# Substitutions in a nanobody designed against a phosphocarrier protein

The target is a phosphocarrier protein from Alphaproteobacteria.

Target sequence: MTDRCVTLCNERGLHARASAKFVRLAGEFDAEVTVDKAGQSVVGTSIMGLMLLAAACGEAIRIRAEGPEAEAAVAALADLVGRGFDE

Starting nanobody, numbered sequentially along the chain: QVQLQESGGGLVQAGGSLRLSCAASGRTFDILFMGWFRQAPGKEREFVAAVSVRDGSTYNADSVKGRFTISRDNAKNTVSLQMNSLKPEDTAVYYCAAEVFDPETGINYLYWGQGTQVTVSS

Co-folded model of the target and the binder:
Amino acid sequence: MTDRCVTLCNERGLHARASAKFVRLAGEFDAEVTVDKAGQSVVGTSIMGLMLLAAACGEAIRIRAEGPEAEAAVAALADLVGRGFDE
Amino acid sequence: QVQLQESGGGLVQAGGSLRLSCAASGRTFDILFMGWFRQAPGKEREFVAAVSVRDGSTYNADSVKGRFTISRDNAKNTVSLQMNSLKPEDTAVYYCAAEVFDPETGINYLYWGQGTQVTVSS
Repeated sequence: MTDRCVTLCNERGLHARASAKFVRLAGEFDAEVTVDKAGQSVVGTSIMGLMLLAAACGEAIRIRAEGPEAEAAVAALADLVGRGFDE
Repeated sequence: QVQLQESGGGLVQAGGSLRLSCAASGRTFDILFMGWFRQAPGKEREFVAAVSVRDGSTYNADSVKGRFTISRDNAKNTVSLQMNSLKPEDTAVYYCAAEVFDPETGINYLYWGQGTQVTVSS
């Protein structure tokens, strides 16, 4: 299992469009992705699951992954978050 | 393909109650979550409440916790939002949403209703 904590930097945080980008990228890897915030865990392939975390700009999430491409998935997803979902 | 139809919106005085309903039709077998979002003019659409279809777990935004209750009815293709102790800041268009797994692509998709207006007067 590989993990990384990242801080959201886009103005709207983990809103619908950002969550959709996250889910699509997570689906490109042979890895099971989980996202944690404030004691709550959701699968990284659920758009509504990600949105219910209500992660805002300046708040941190933990991206976890298991599987053959877990390290690649976490790196790519952390980069997407770090780029503010290209917003 | 899933179609969502909201109902129950309207005008209500502060402190009052409304019950919203959302019926899902089409290919509803693979629905994973149903929920409610709202959007006030000039603002971003925000999460209100959701229910997991698999285990019935419910989730509420902090701003509505204790005042709004999401439930699925016995038909399991309808979700309701009971809104009590309404405030003027609850005024928004309320959208039903459903997250659906597509077995052909392996991707989850989010479907939206057309929205129902809720207006809370002071």

All structures and binding effects described here come from computation rather than measurement.

## Trial 1

Serine in place of the binder's CDR3 residue Asn108 leaves the calculation essentially indifferent. Serine keeps a hydrogen bond to the target's Thr45 backbone and adds one to the Ile47 backbone, while binder Phe33 and Ile107 reach target Leu52 and Val23. The added contacts bring no clear advantage, and the starting design remains the parent, the design on which the next trial builds.

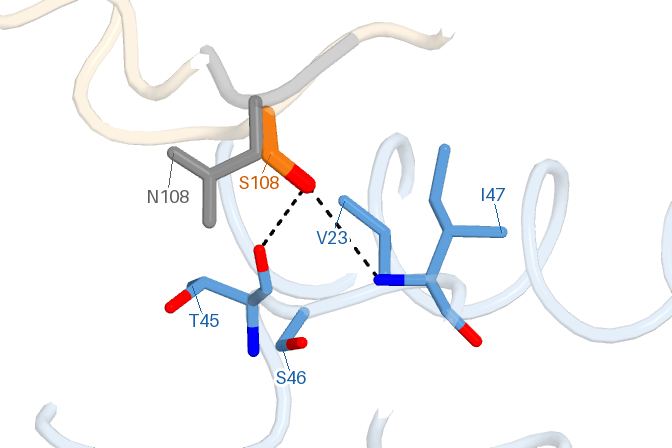
Serine in place of Asn108 near target Val23, Thr45 and Ile47, with the old side chain gray, the new orange and target residues blue. Only one of the repeated predictions is pictured each time, with dashes for its possible hydrogen bonds; the text follows the consensus of the predictions, so the two can differ.

## Trial 2

Tyrosine in place of Ile107 in CDR3 is favored by the calculation. Isoleucine has no consistent contact, whereas tyrosine lies against the target's helical Arg24, probably because its longer, flat side chain can reach and cover the arginine. This variant becomes the parent.

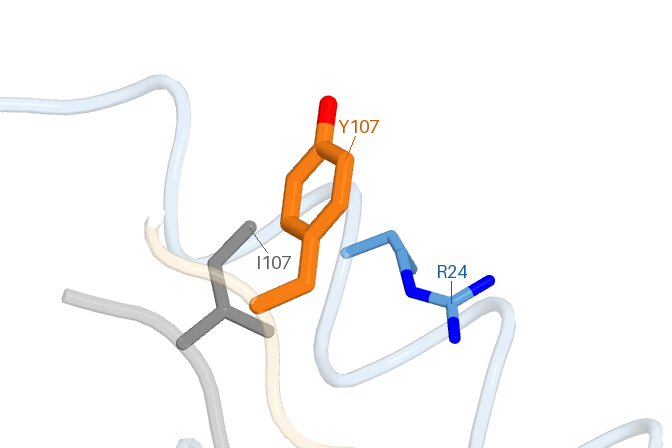
Tyrosine in place of Ile107 beside target Arg24.

## Trial 3

The calculation strongly disfavors leucine in place of Glu99 with phenylalanine in place of Tyr107, both in CDR3, and finds no reliable binding mode. In the parent, Glu99 hydrogen-bonds to target Ser46 and the backbone of Ile47 and Met48. Leucine cannot make these bonds, a likely cause, although losing the Tyr107 hydroxyl may contribute.

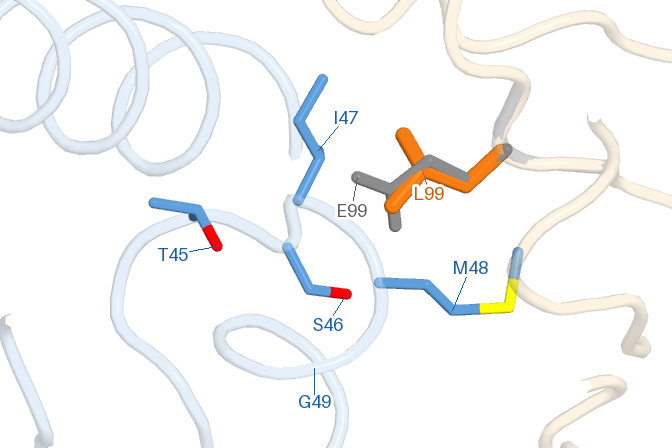
Leucine in place of Glu99, overlaid on the parent's pose near target Ser46, Ile47 and Met48.

## Trial 4

Phenylalanine in place of both Tyr107 and Leu110 is strongly disfavored, leaving the complex uncertain. The parent's CDR3 Leu110 lightly contacts target Ala16, Ile47, Met48 and Met51. A rigid ring may fit poorly there, but its effect cannot be separated from the change at 107.

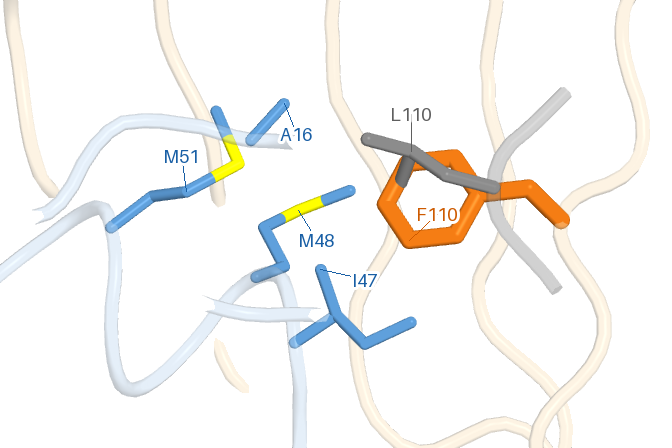
Phenylalanine in place of Leu110 near target Ala16, Ile47, Met48 and Met51.

## Trial 5

Tryptophan in place of Tyr109, with methionine in place of Leu110, is disfavored. Both original CDR3 residues sit at the margin of target Ile47, with Tyr109 also near Arg24. The variant has no dependable placement, and these light contacts do not reveal which substitution is responsible.

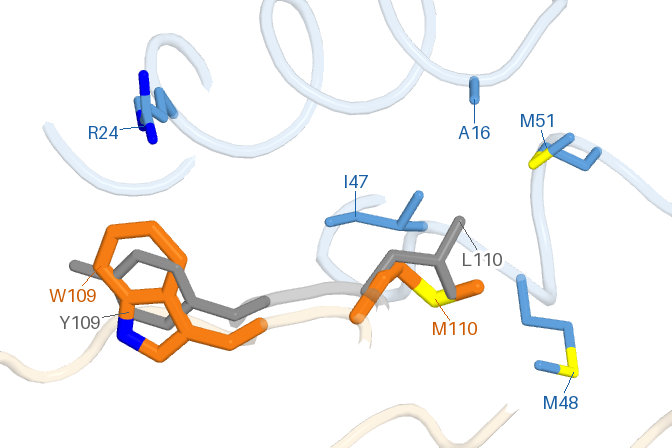
Tryptophan in place of Tyr109 and methionine in place of Leu110 near target Arg24, Ile47 and Met48.

## Trial 6

With tyrosine in place of Asn108, the design is disfavored and its orientation becomes uncertain. Asparagine hydrogen-bonds to the target's Thr45 backbone. Since serine is tolerated, the ring may simply be too large for this site.

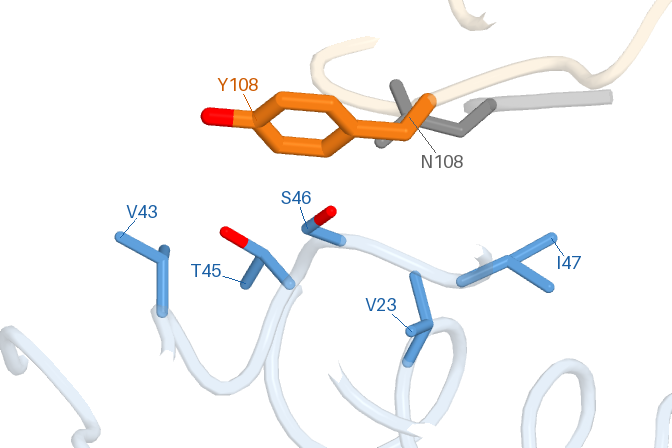
Tyrosine in place of Asn108 near target Val23, Thr45 and Ile47.

## Trial 7

Valine in place of Ala97, together with tyrosine in place of Asn108, is strongly disfavored, with no convincing complex. Ala97, at the base of CDR3, just grazes target Met48. The result is poorer than for Tyr108 alone, suggesting that a branched side chain at 97 adds crowding.

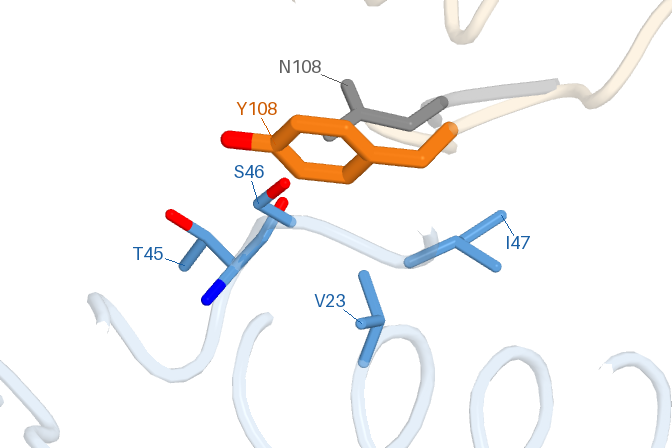
Tyrosine in place of Asn108, overlaid on the parent's pose near target Val23, Thr45 and Ile47.

## Trial 8

Methionine in place of Tyr109 is neither favored nor disfavored. The tyrosine's faint contacts with target Arg24 and Ile47 disappear, so they seem to contribute little. The parent is kept.

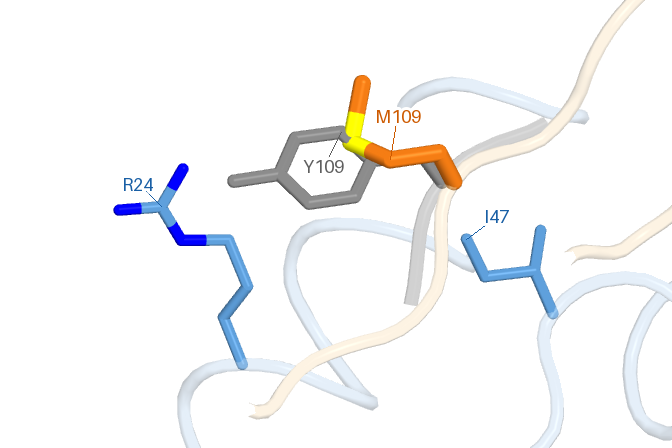
Methionine in place of Tyr109 near target Arg24 and Ile47.

## Trial 9

The calculation favors proline in place of Asn108. The hydrogen bond to the target's Thr45 backbone gives way to nonpolar contact with its helical Val23 and Ile47. A compact ring plausibly fits where tyrosine does not, and may also stiffen CDR3. Pro108 is carried forward.

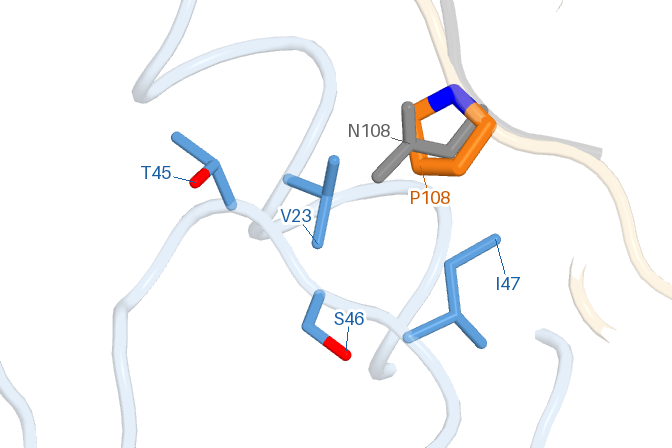
Proline in place of Asn108 beside target Val23, Thr45 and Ile47.

## Trial 10

Alanine in place of Leu110 is strongly disfavored. In the current parent, leucine rests against target Ile47 and Met48. A methyl group probably leaves this hydrophobic surface uncovered, and no reliable binding mode remains.

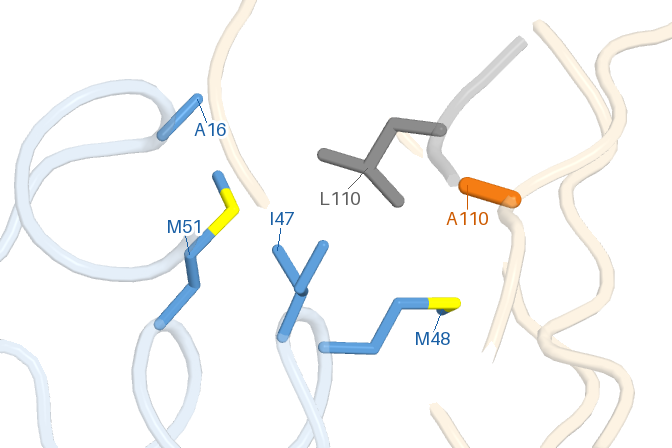
Alanine in place of Leu110 near target Ile47 and Met48.

## Trial 11

Aspartate in place of Gly35, in CDR1, is strongly disfavored and yields no trustworthy complex. Glycine lies at the edge of target Met48, so the substitution probably buries a charge against a nonpolar side chain.

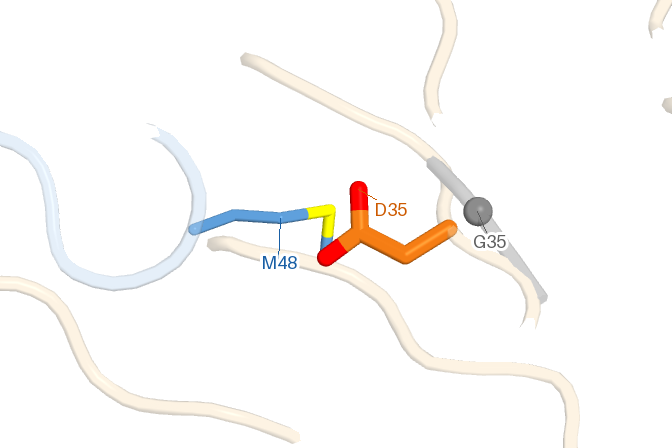
Aspartate in place of Gly35, overlaid on the parent's pose near target Met48.

## Trial 12

Leucine in place of Phe33 in CDR1, combined with arginine in place of Gly106 in CDR3, is favored. Leucine preserves the contact with target Met48, Arg106 finds no consistent partner, and binder Ala50 loses contact with Met48. These contacts do not explain the gain, and neither substitution can be credited alone. Both enter the parent.

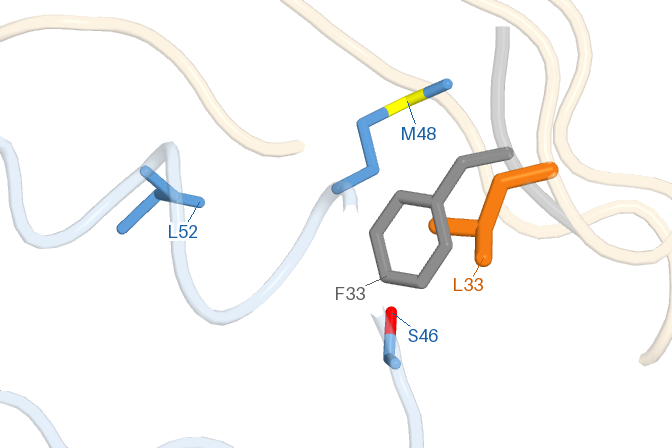
Leucine in place of Phe33 near target Ser46, Met48 and Leu52.

## Trial 13

The calculation strongly disfavors arginine in place of Gly35. No credible complex emerges, presumably because a long, charged side chain intrudes where glycine borders target Met48. Neither sign of charge appears to suit this position.

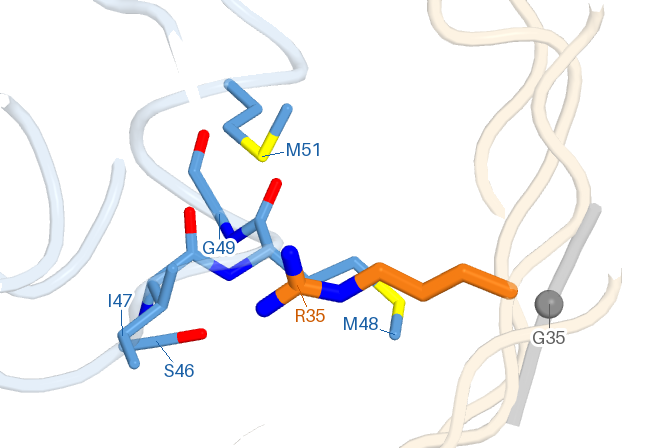
Arginine in place of Gly35, overlaid on the parent's pose near target Met48 and Met51.

## Trial 14

Methionine in place of Leu33, with leucine in place of Met34, makes little difference to the calculation. Position 33 still meets target Met48, position 34 stays at its periphery, and binder Ala50 regains contact with it. This part of CDR1 seems to tolerate similar hydrophobic residues, and the parent stands.

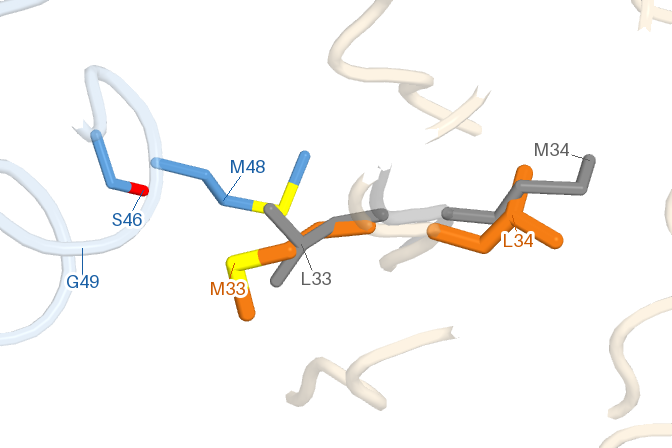
Methionine in place of Leu33 and leucine in place of Met34 near target Met48.

## Trial 15

Phenylalanine in place of Ala97 and arginine in place of Glu99 are strongly disfavored as a pair, giving no dependable complex. Arginine cannot replace glutamate as an acceptor for the backbone amides of target Ile47 and Met48, and phenylalanine adds bulk beside Met48. Either could account for the result.

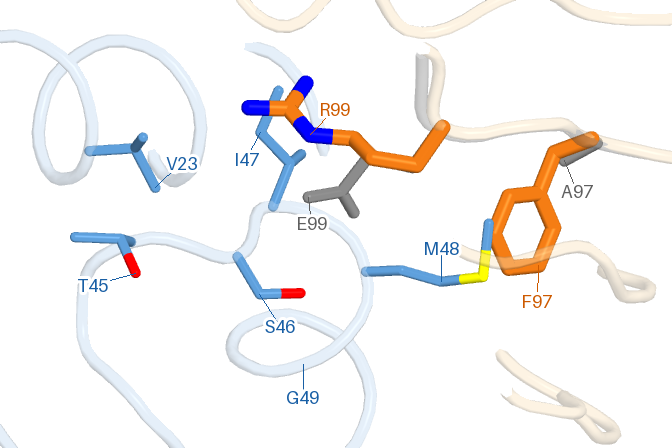
Phenylalanine in place of Ala97 and arginine in place of Glu99, overlaid on the parent's pose near target Ser46, Ile47 and Met48.

## Trial 16

Valine in place of Glu99 is strongly disfavored, and the binder's placement becomes unreliable. This substitution isolates the glutamate and points to its hydrogen bonds with target Ser46, Ile47 and Met48. These residues lie at the start of a helix, where free backbone amides suit a carboxylate.

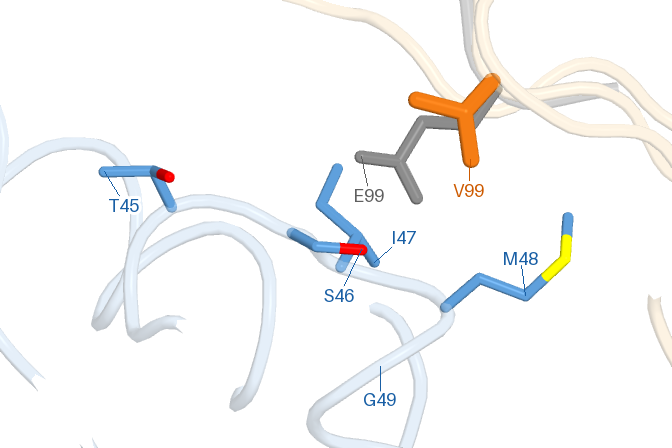
Valine in place of Glu99, overlaid on the parent's pose near target Ser46, Ile47 and Met48.

## Trial 17

Tyrosine in place of Leu32, with valine in place of Gly35, is favored. Leu32 has no lasting contact, whereas Tyr32 lies along target Val43, Thr45 and Ser46 and hydrogen-bonds to Thr45. Val35 presses against target Met48, suggesting room for a small nonpolar group where charges are disfavored.

The binder also shifts: its Phe101 reaches target Thr45, and its Arg106 bonds to the Gly27 backbone. Framework Phe37 leaves target Met51, and framework Glu44 loses its salt bridge to target Arg12. Both substitutions are carried forward, their separate contributions unresolved.

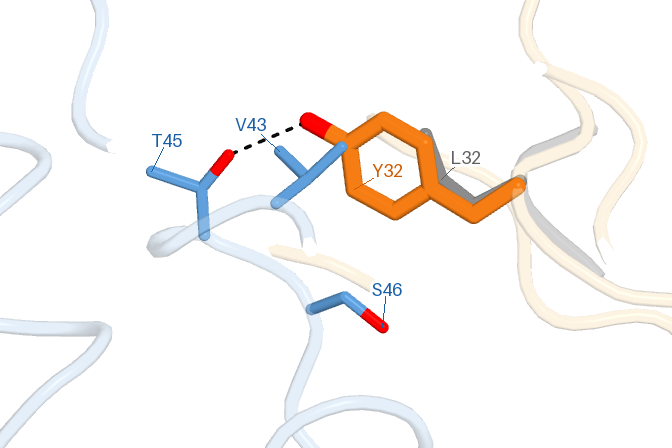
Tyrosine in place of Leu32 beside target Val43, Thr45 and Ser46, with the previous binder overlaid on the new pose.

## Trial 18

The calculation strongly disfavors phenylalanine in place of Glu99 with tyrosine in place of Pro108, and cannot place the binder reliably. The pair removes the glutamate's hydrogen bonds and puts a large ring where proline meets target Val23 and Ile47. Earlier trials suggest that both changes are costly.

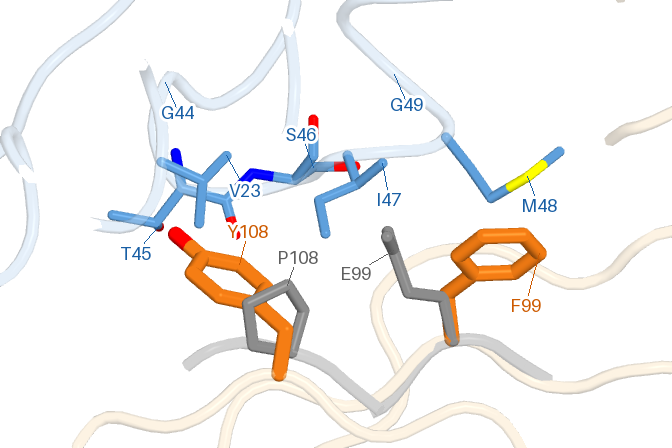
Phenylalanine in place of Glu99 and tyrosine in place of Pro108, overlaid on the parent's pose near target Val23, Ser46 and Ile47.

## Trial 19

Serine in place of Tyr32, with tyrosine in place of CDR3 Phe101, is strongly disfavored. Serine loses the contacts with target Val43, Thr45 and Ser46, while Tyr101 still meets Thr45, making position 32 the likelier, though unproven, cause. The framework contacts with target Met51 and Arg12 return but do not compensate.

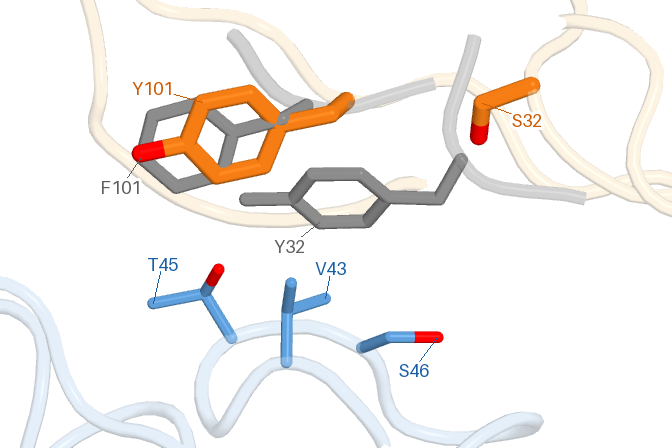
Serine in place of Tyr32 and tyrosine in place of Phe101 near target Val43, Thr45 and Ser46.

## The final design and what the target prefers

The design from trial 17 is the best overall, strongly favored over the start and with a confidently predicted interface. It carries Tyr32, Leu33, Val35, Arg106, Tyr107 and Pro108.

Final sequence: QVQLQESGGGLVQAGGSLRLSCAASGRTFDIYLMVWFRQAPGKEREFVAAVSVRDGSTYNADSVKGRFTISRDNAKNTVSLQMNSLKPEDTAVYYCAAEVFDPETRYPYLYWGQGTQVTVSS

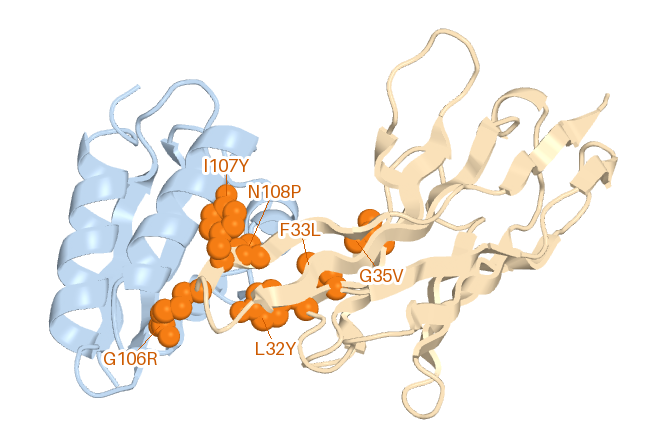
The final complex, with the target pale blue, the binder pale orange and side chains that differ from the start as orange spheres.

The predictions favor a polar anchor surrounded by well-fitted hydrophobic residues. Binder Glu99 supplies the anchor, bonding to target Ser46 and the Ile47 and Met48 backbone; every variant lacking it is strongly disfavored. Binder Leu33, Val35 and framework Phe37 surround target Met48, while framework Phe47 and CDR2 Tyr59 cover target Leu52.

Around this center, the favored design has a tyrosine at binder position 32 for target Val43, Thr45 and Ser46, supported by binder Arg54 and Phe101. Another tyrosine at 107 and a compact proline at 108 cover target Val23 and Ile47, with the tyrosine also reaching Arg24. Binder Arg106 bonds to the target backbone at Gly27 and Phe29. The salt bridge to target Arg12 appears dispensable.

The predictions favor keeping the binder's Glu99, Leu110 and small Ala97, and avoiding charge at position 35, a bulky aromatic at 108 and shortening at 110.